The target was a cysteine-rich CPCC domain-containing protein from Moraxellaceae, possibly a single domain of it, with this sequence: MHNNMLHTCRICGYFDETIFPWGDDGKTPTFEICPCCNVEFGYEDIQISSIVKYREKWMNSEKFNSSEKYLKQLDNISSQYFM

The starting binder was a nanobody (VHH) of 126 residues: EVQLVESGGGLVQPGGSLRLSCAASGFKFRLFHMSWVRQAPGKGLEWIGRIKISGSTDYNPSLKSLVTISRDNSKNTLYLQMNSLRAEDTATYYCARENRVDTTDPEELLLYLHYWGQGTTVTVSS

Structure prediction before any mutation:
């Protein structure tokens, strides 16, 4: 079983096997900064309302709109964080 | 208000091809996985497939070789291309917006399609 969610930013879907936004258990934030969208894990990525608001800000950014790869990586986000 | 409007249905001969369109409005289309579903006369709903935000697709295994789903985010439009049509493909075809779900099981996916169009009817007949 592969649990790519442990390595995926809840906001932007950035995936890298070296990051653990919410720890090995998916419940303990690491307080690291997402290298893609700059969210701090354990802050605005806790509650759905904050996640949606931050993602809207991310999607309106120049970086997000500079490449289609950022739209495609949104597919990596678990359904529980996409409401 | 969320609106989905299908078009492109009609009468087609067996072996023919047809492309259906679904015009979306009232929501940020590019942020949603979108599905096609059909219902043959007197039958239940059959999930055809979906296209994800990324453009990748999941298909009902029973229909995989018959259909192609695509989207054009600049036009807020979802498409269904159907080829080699047979009489059993006669149905009303619906587009639907997914309340995002991580499964690929056709029966489970149907439970997460909360906004539907009115449907467009395809009749495959000599």
């Amino acid at each position: 079983m592969h649990n790519n969610m442990l390595h995926t930013c809840r906001i932007c879907g950035y995936f890298d096997e070296t990051i653990f936004p919410w720890g090995d258990d998916g419940k303990t934030p690491t307080f690291e900064i997402c290298p893609c969208c700059n969210v701090e894990f354990g802050y605005e990525d806790i509650q759905i309302s904050s996640i949606v608001k931050y993602r809207e800000k991310w999607m309106n950014s120049e970086k997000f709109n500079s490449s289609e790869k950022y739209l495609k990586q949104l597919d990596n986000i678990s359904s529980q964080y996409f409401m | 208000e969320v609106q989905l409007v299908e078009s492109g249905g009609g009468l087609v001969q067996p072996g023919g091809s047809l492309r259906l369109s679904c015009a979306a409005s009232g929501f940020k289309f590019r942020l949603f996985h979108m599905s096609w579903v059909r219902q043959a006369p007197g039958k239940g709903l059959e999930w055809i497939g979906r296209i994800k935000i990324s453009g990748s697709t999941d298909y009902n295994p029973s229909l995989k070789s018959l259909v192609t789903i695509s989207r054009d985010n600049s036009k807020n439009t979802l498409y269904l291309q159907m080829n080699s049509l047979r009489a059993e493909d006669t149905a009303t075809y619906y587009c639907a917006r997914e309340n995002r779900v991580d499964t690929t099981d056709p029966e489970e996916l149907l439970l997460y399609l909360h906004y539907w169009g009115q449907g467009t009817t395809v009749t495959v007949s000599s």

Residues are numbered sequentially along each chain, not by an antibody scheme. All structures and binding outcomes described here were computed, and none was measured.

The site lay toward the target's C-terminus, where helices carrying Met59, Leu71, Lys72, Leu74 and Asp75 led into a loop containing Ile77, Ser78, Ser79 and Phe82. All three of the nanobody's binding loops reached it. In CDR1, Leu31 rested against target Met59. In CDR2, Lys52 lay against target Asp75 and Ile53 against Leu71, while Ser54 touched target Lys72 and Asp75 and hydrogen-bonded to the latter. In CDR3, Arg100 hydrogen-bonded to the target backbone at Leu74, Asp75 and Ile77, and Asp102 bonded to target Ser78 and Ser79.

## Candidate 1: Lys28Arg and Val101Thr

With Lys28Arg in CDR1 and Val101Thr in CDR3, predicted affinity rose above that of the starting design. Lys28 had made no lasting contact, whereas Arg28 formed a salt bridge with target Glu56. Arginine reaches slightly farther than lysine, and its flat guanidinium group pairs well with a carboxylate. Position 101 only grazed target Ser79, before and after. The salt bridge was the likelier cause, although this pair could not prove it. Both replacements were carried forward.

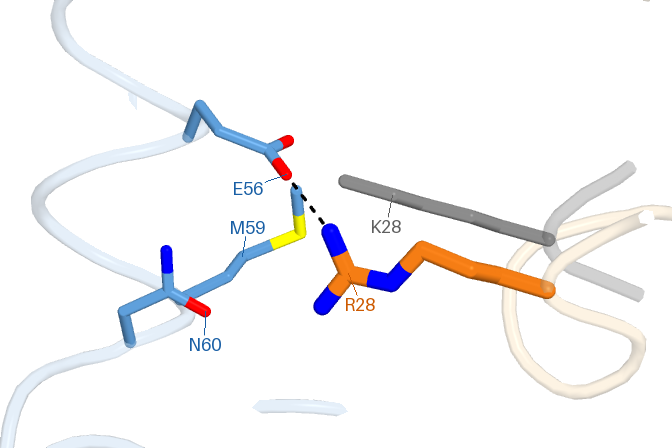
Lys28Arg, with the old side chain in gray, the new one in orange, and target Glu56, Met59 and Asn60 in blue. The close-ups each come from a single predicted structure, whose polar contacts are dashed; the discussion ignores those that don't recur across predictions.

## Candidate 2: Asn99Arg

The CDR3 replacement Asn99Arg sent computed binding far below that of the best design so far, candidate 1. Asn99 had no stable contact with the target, and with arginine there the nanobody could not be placed reliably. No lost contact at this position explained the result, and the replacement was dropped.

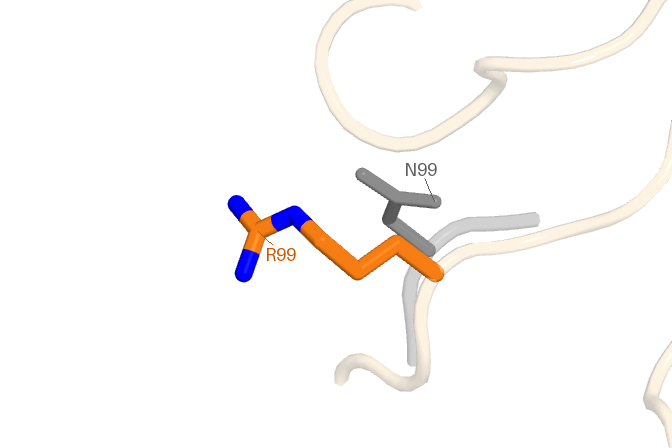
Asn99Arg, with no target residue near enough to be drawn.

## Candidate 3: Ile53Leu and His114Asp

Ile53Leu in CDR2, together with His114Asp in CDR3, was favored by the calculation over candidate 1. Ile53 had packed against target Leu71 alone, but Leu53 also reached Leu74 and Asp75. Leucine branches one carbon farther from the backbone, which may have suited this largely nonpolar patch of helix. Neither residue at 114 made a lasting target contact, though an indirect contribution remained possible. Both replacements were kept, making candidate 3 the best design so far.

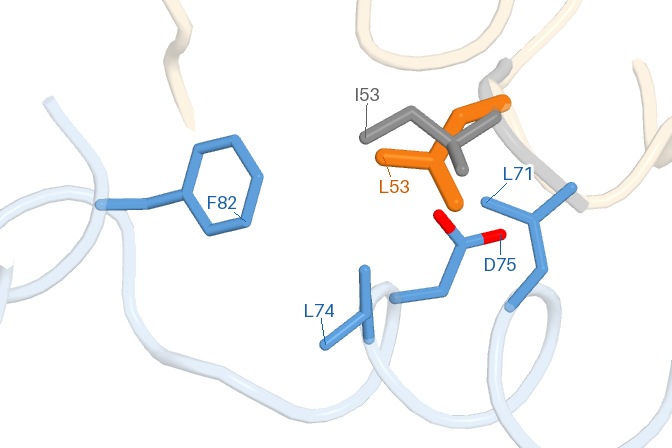
Ile53Leu beside target Leu71, Leu74, Asp75 and Phe82.

## Candidate 4: Arg28Tyr and Asp102Ser

Combining Arg28Tyr with Asp102Ser gave a design far inferior to candidate 3 by the score. Arg28 had paired with target Glu56, and Asp102 had hydrogen-bonded to both the backbone and side chain of target Ser79. Tyrosine has no positive charge, and serine is shorter than aspartate and neutral, so either interaction could have suffered. No dependable model of the complex emerged to distinguish them.

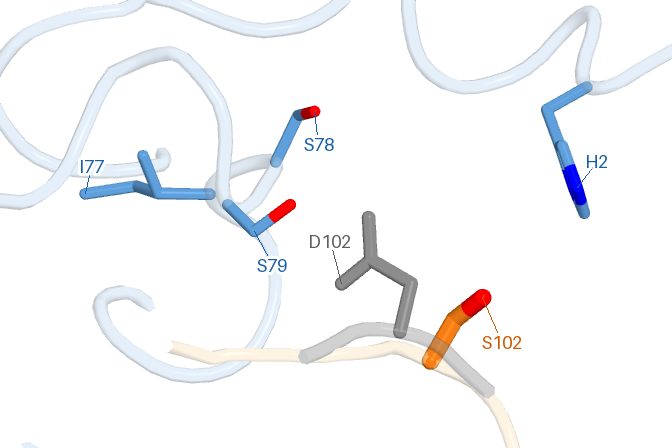
Asp102Ser near target Ile77, Ser78 and Ser79.

## Candidate 5: Arg28Lys and Asp102Gln

When Arg28Lys was paired with Asp102Gln, predicted affinity fell steeply. The contacts with target Glu56 and Ser79 were again at stake, and the binding geometry became uncertain. Lysine at 28 had allowed a defined interface in the starting design, which cast some suspicion on Gln102, longer than aspartate and uncharged. The two effects were not separated, however.

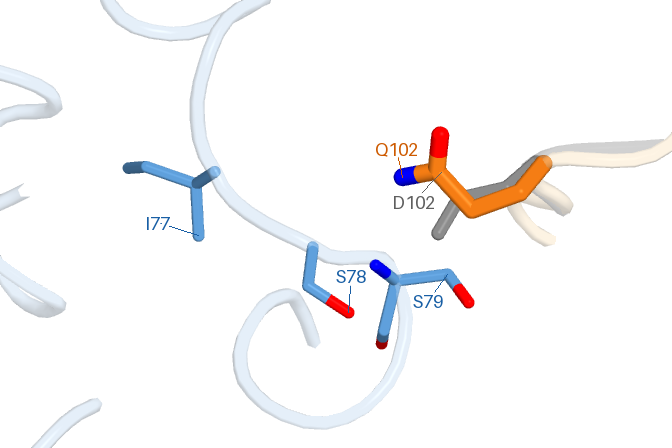
Asp102Gln overlaid on the earlier design's pose, with target Ile77, Ser78 and Ser79.

## Candidate 6: Arg100Leu and Asp102Gln

The calculation strongly disfavored the CDR3 pair Arg100Leu and Asp102Gln. Besides bonding to the target backbone, Arg100 had lain against target Ser79 and Phe82. A leucine side chain can pack but cannot donate hydrogen bonds, and glutamine may also have disturbed the neighboring bonds to Ser79. The new contacts could not be established.

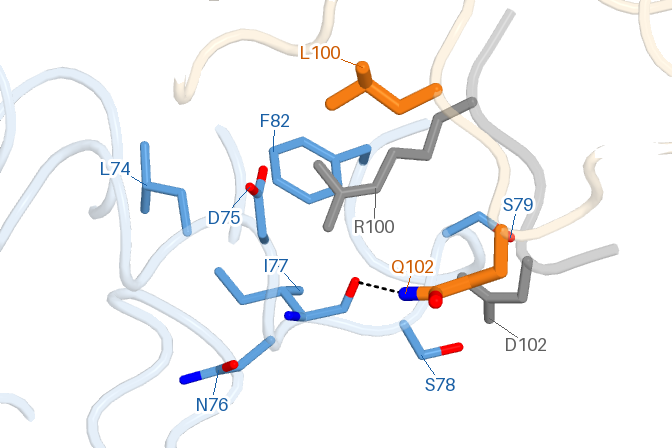
Arg100Leu and Asp102Gln alongside target residues Leu74 to Ser79 and Phe82.

## Candidate 7: Arg100Ser

With Arg100Ser alone, the nanobody was expected to be a much weaker binder than candidate 3. Ser100 still touched target Ser79 and Phe82, but the backbone hydrogen bonds were gone and the nanobody shifted. Its Arg30 gained contacts with target Met59 and Asn60, and its Phe32 with Met83. Meanwhile, binder Lys52 and Leu53 lost their packing against target Asp75, and Leu53 also left Leu71. Arginine's long reach to the backbone thus appeared to help hold CDR2 in place as well.

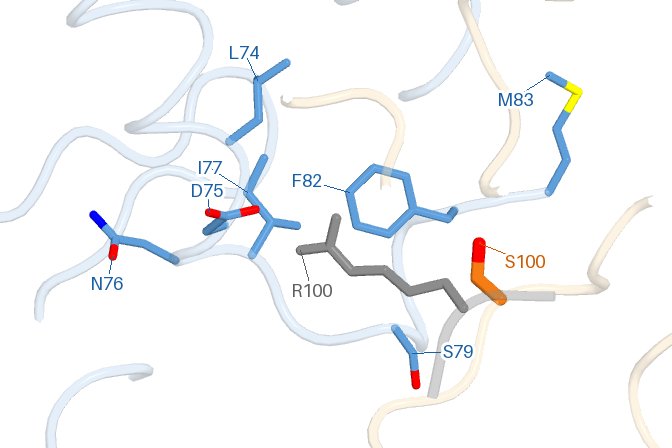
Arg100Ser with target Leu74, Asp75, Ile77, Ser79 and Phe82.

## Candidate 8: Ser56Ile and Arg100Glu

Computed binding went down sharply with Ser56Ile in CDR2 and Arg100Glu in CDR3. Ser56 had only brushed target Asp75, whereas Arg100 had bonded to the backbone around it. Backbone carbonyl oxygens need hydrogen-bond donors, and glutamate offers acceptors and a negative charge instead. That mismatch was a plausible cause, but no reliable structure resulted, and Ile56 may have contributed.

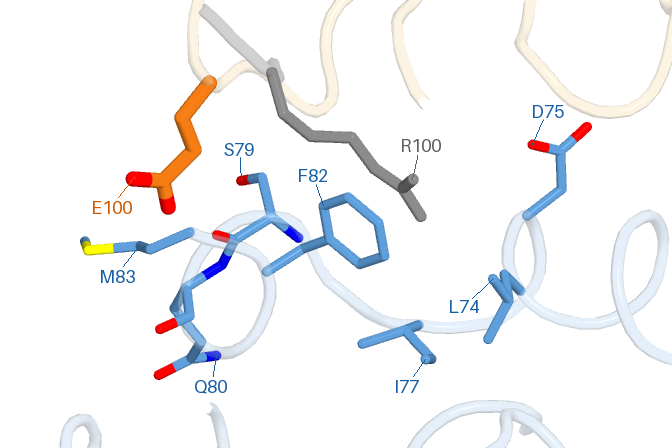
Arg100Glu superimposed on the earlier design's pose, near target Leu74, Asp75, Ile77 and Phe82.

## Candidate 9: Arg28Tyr

Arg28Tyr by itself caused a large fall in predicted affinity. Tyrosine could not reproduce the salt bridge to target Glu56, and the model found no convincing placement for the nanobody. This replacement was therefore enough to produce a loss like that of candidate 4, which consequently said little about Asp102Ser.

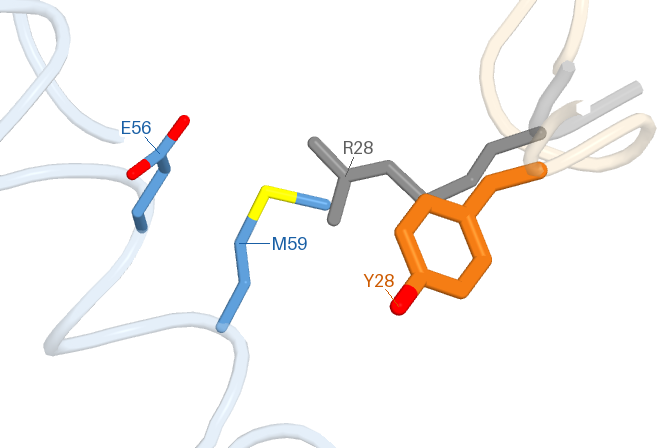
Arg28Tyr next to target Glu56 and Met59.

## Candidate 10: Leu31Val and Thr101Asp

Leu31Val in CDR1 with Thr101Asp in CDR3 proved far inferior by the score. Leu31 had made a nonpolar contact with target Met59, which the shorter valine might not reach. Thr101 had scarcely met target Ser79, but aspartate placed another negative charge beside binder Asp102. With the complex poorly defined, either change could have been responsible.

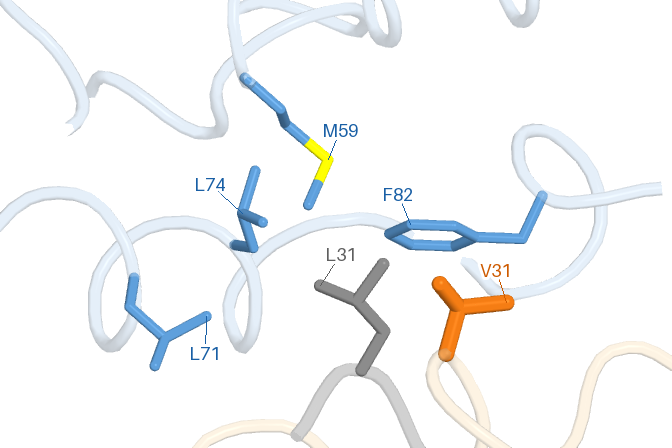
Leu31Val with target Met59, Leu71, Leu74 and Phe82.

## Candidate 11: Arg30Leu and Arg100Val

Replacing two arginines, through Arg30Leu and Arg100Val, greatly lowered computed binding. Arg30 in CDR1 had made only glancing contact with target Phe64, Asn65 and Leu71. Valine at 100 could not supply arginine's bonds to the target backbone, which by analogy with candidate 7 may have sufficed for the loss. No trustworthy arrangement was found, and the effect of Leu30 stayed unknown.

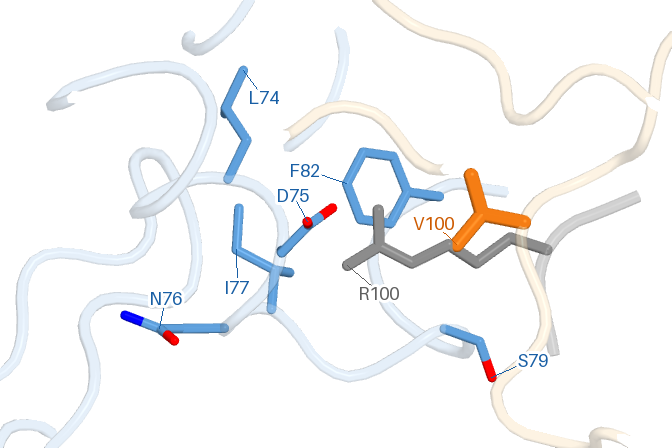
Arg100Val near target Leu74, Asp75, Ile77, Ser79 and Phe82.

## Candidate 12: Arg28Tyr and Leu53Glu

The design carrying Arg28Tyr and Leu53Glu was heavily disfavored by the calculation. It gave up the partner of target Glu56 and put a carboxylate where Leu53 had met target Leu71, Leu74 and the acidic Asp75. That setting seemed unsuited to glutamate, but the new contacts were uncertain, and Tyr28 had already caused a large loss alone.

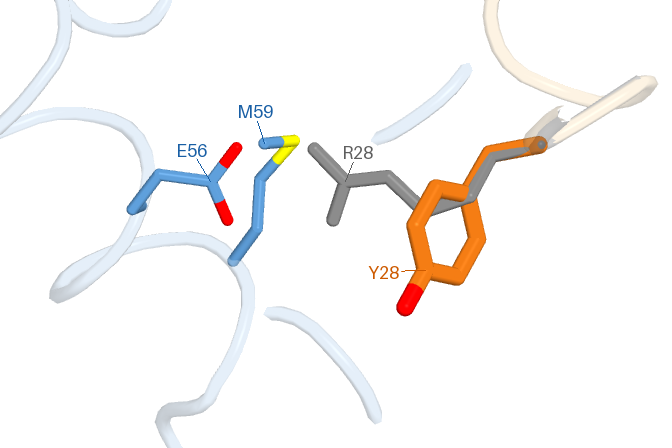
Arg28Tyr laid over the earlier design's pose, beside target Glu56 and Met59.

## Candidate 13: Ser54Lys

Predicted affinity dropped a long way with the single CDR2 replacement Ser54Lys. The small serine had sat against target Lys72 and Asp75, hydrogen-bonding to the latter, and the variant had no well-defined binding position. Although lysine might seem a natural partner for Asp75, it probably crowded this close approach or was repelled by target Lys72.

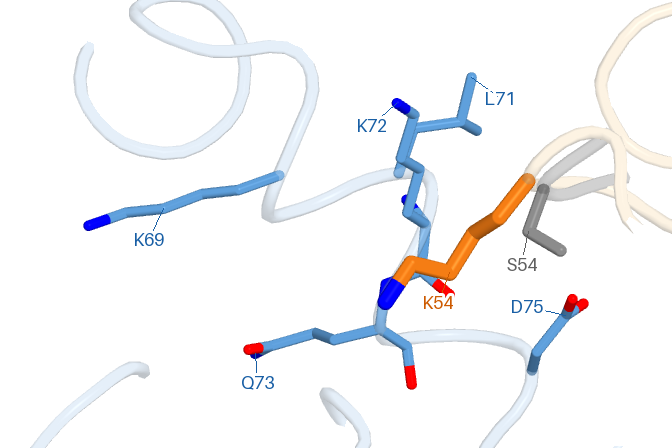
Ser54Lys overlaid on the earlier design's pose, among target Lys69, Leu71, Lys72, Gln73 and Asp75.

## Candidate 14: Arg100Phe

Arg100Phe was expected to give a weaker binder than candidate 3, though the loss was smaller than with serine. The ring packed against target Phe82 and Met83 but made none of arginine's backbone bonds. As the nanobody shifted, its Arg30 bonded to target Asn60, its Ser56 bonded to Asp75, and its Ser54 met Leu71. Binder Lys52 and Leu53 lost the same contacts as in candidate 7. Aromatic packing apparently offered only partial compensation.

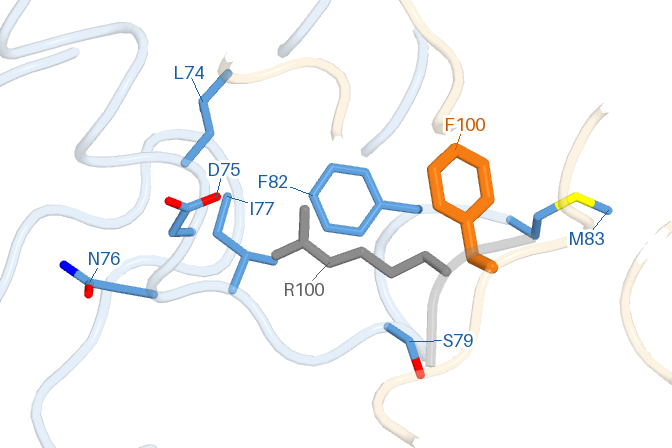
Arg100Phe with target Leu74, Asp75, Ile77, Phe82 and Met83.

## Candidate 15: His33Asn and Leu53Arg

His33Asn in CDR1 and Leu53Arg in CDR2 together drove computed binding down steeply. His33 had lightly touched target Asp75, while Leu53 had rested against it and against Leu71 and Leu74. A long, charged arginine may have fitted those leucines poorly, but no credible complex was obtained, and neither replacement was tested alone.

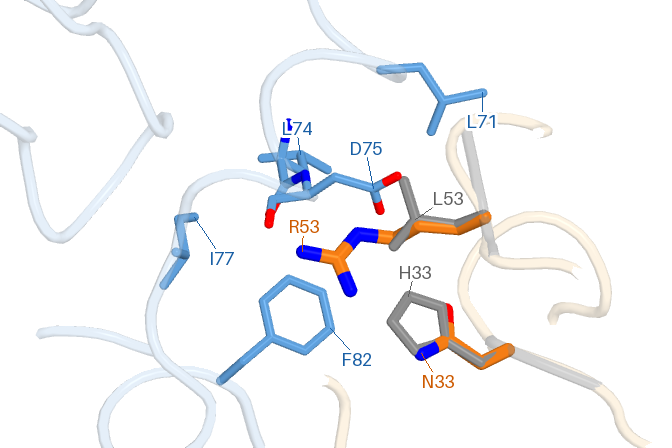
Leu53Arg and His33Asn placed on the earlier design's pose, with target Leu71, Leu74 and Asp75.

## Candidate 16: Arg100Met and Thr101Asn

By the score, Arg100Met with Thr101Asn was far inferior to the best design so far. Methionine approaches arginine in length and flexibility but lacks its hydrogen-bond donors, so the result suggested that reach alone did not satisfy the target backbone. The nanobody's placement was unresolved, however, and altering Thr101, in marginal contact with target Ser79, may also have mattered.

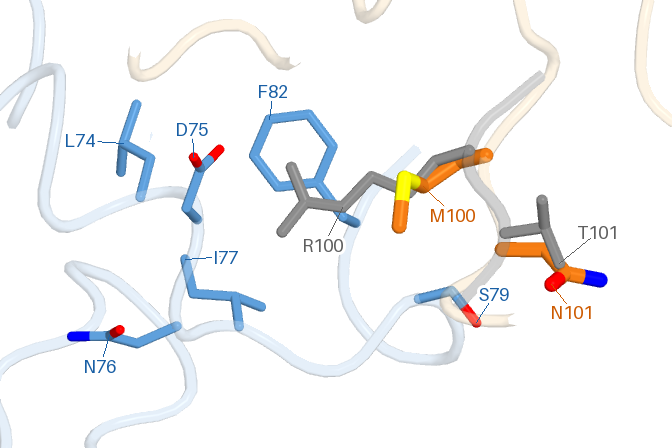
Arg100Met and Thr101Asn superimposed on the earlier design's pose, near target Leu74, Asp75, Ile77 and Ser79.

## Candidate 17: Arg28Leu

With Arg28Leu, predicted affinity fell. The salt bridge to target Glu56 disappeared, and leucine found no lasting contact in its place, supporting the value of the charge pair. The fall was smaller than with tyrosine, so the bulky ring probably carried a penalty beyond the loss of charge.

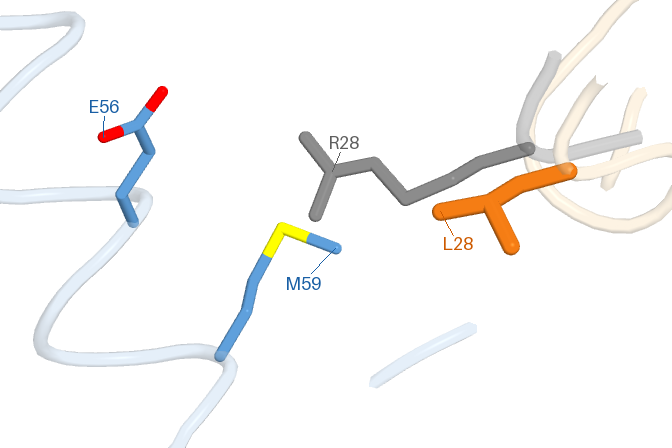
Arg28Leu beside target Glu56 and Met59.

## Candidate 18: Arg30Asp and Arg100Asp

Arg30Asp and Arg100Asp, two charge reversals, were strongly disfavored by the calculation. Arg30 had skimmed target Phe64, Asn65 and Leu71, and Arg100 had donated hydrogen bonds to the backbone. Aspartate at 100 could not do so and might have been repelled by target Asp75. No reliable geometry was available to apportion the loss, and candidate 3 remained the best design so far.

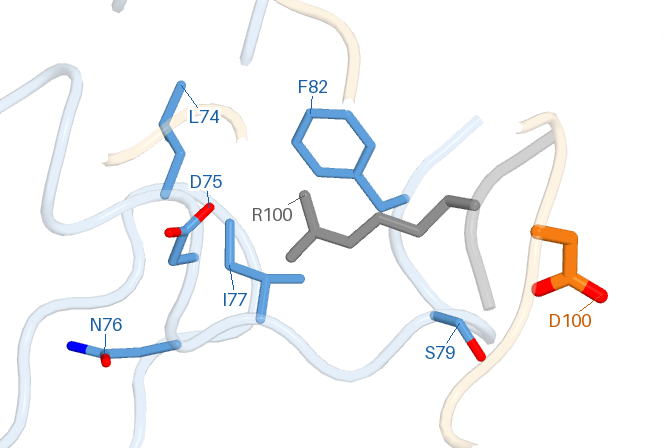
Arg100Asp with target Leu74, Asp75, Ile77, Ser79 and Phe82.

## Candidate 19: Asn99Arg

Asn99Arg, this time made in candidate 3, raised predicted affinity greatly and was kept. Like asparagine, Arg99 made no stable target contact, but hydrogen bonds appeared elsewhere: binder Arg30 bonded to target Asn65, and binder His33 and the backbone of Leu53 bonded to target Asp75. Binder Ser54 stopped packing against Asp75 while retaining its hydrogen bonds. The effect was presumably indirect, perhaps through the seating of the loops.

The same replacement had been strongly disfavored in candidate 2, which lacked only Ile53Leu and His114Asp. Its effect therefore depended on one or both of those, although the contacts did not reveal how.

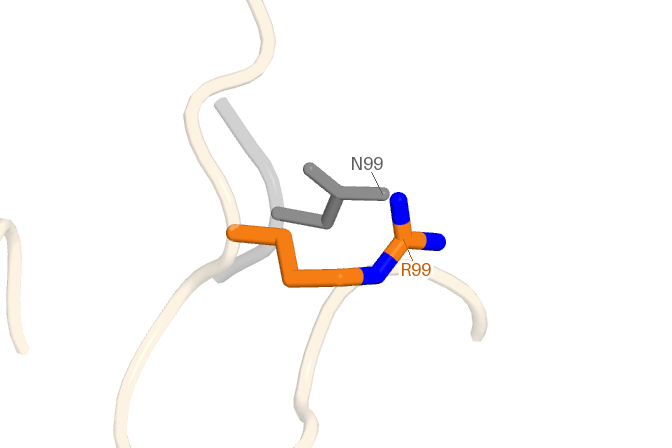
Asn99Arg, with no target residue within drawing range.

## The resulting design

Candidate 19 was the best overall and far superior to the start by the score, with a confidently predicted interface. It carried Lys28Arg, Ile53Leu, Asn99Arg, Val101Thr and His114Asp.

Its sequence was: EVQLVESGGGLVQPGGSLRLSCAASGFRFRLFHMSWVRQAPGKGLEWIGRIKLSGSTDYNPSLKSLVTISRDNSKNTLYLQMNSLRAEDTATYYCARERRTDTTDPEELLLYLDYWGQGTTVTVSS

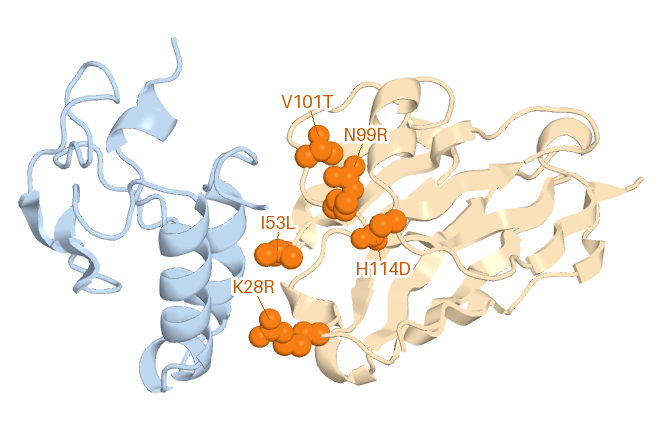
The whole final complex, with the target in pale blue, the binder in pale orange, and side chains that differ from the start as orange spheres.

The predictions favored a binder anchored by two arginines: Arg100, donating hydrogen bonds to the target backbone at Leu74, Asp75 and Ile77, and Arg28, pairing with target Glu56. They also preferred a small, hydrogen-bonding serine to lysine at 54, beside target Lys72 and Asp75. Single replacements supported each of these preferences.

Evidence from paired replacements, and hence less certain, pointed to leucine at 31 against target Met59, leucine at 53 against target Leu71 and Leu74, and aspartate at 102 to accept hydrogen bonds from target Ser79. Binder His33 and Lys52 completed the group around target Asp75, and Arg30 reached target Asn65. Arginine at 99 was favored only in the design that had Leu53 and Asp114.

The calculations argued against tyrosine or leucine at 28, lysine at 54, and every substitute tried at 100. More tentatively, they disfavored a charge of either sign at 53, a shorter side chain at 31, and loss of the carboxylate at 102.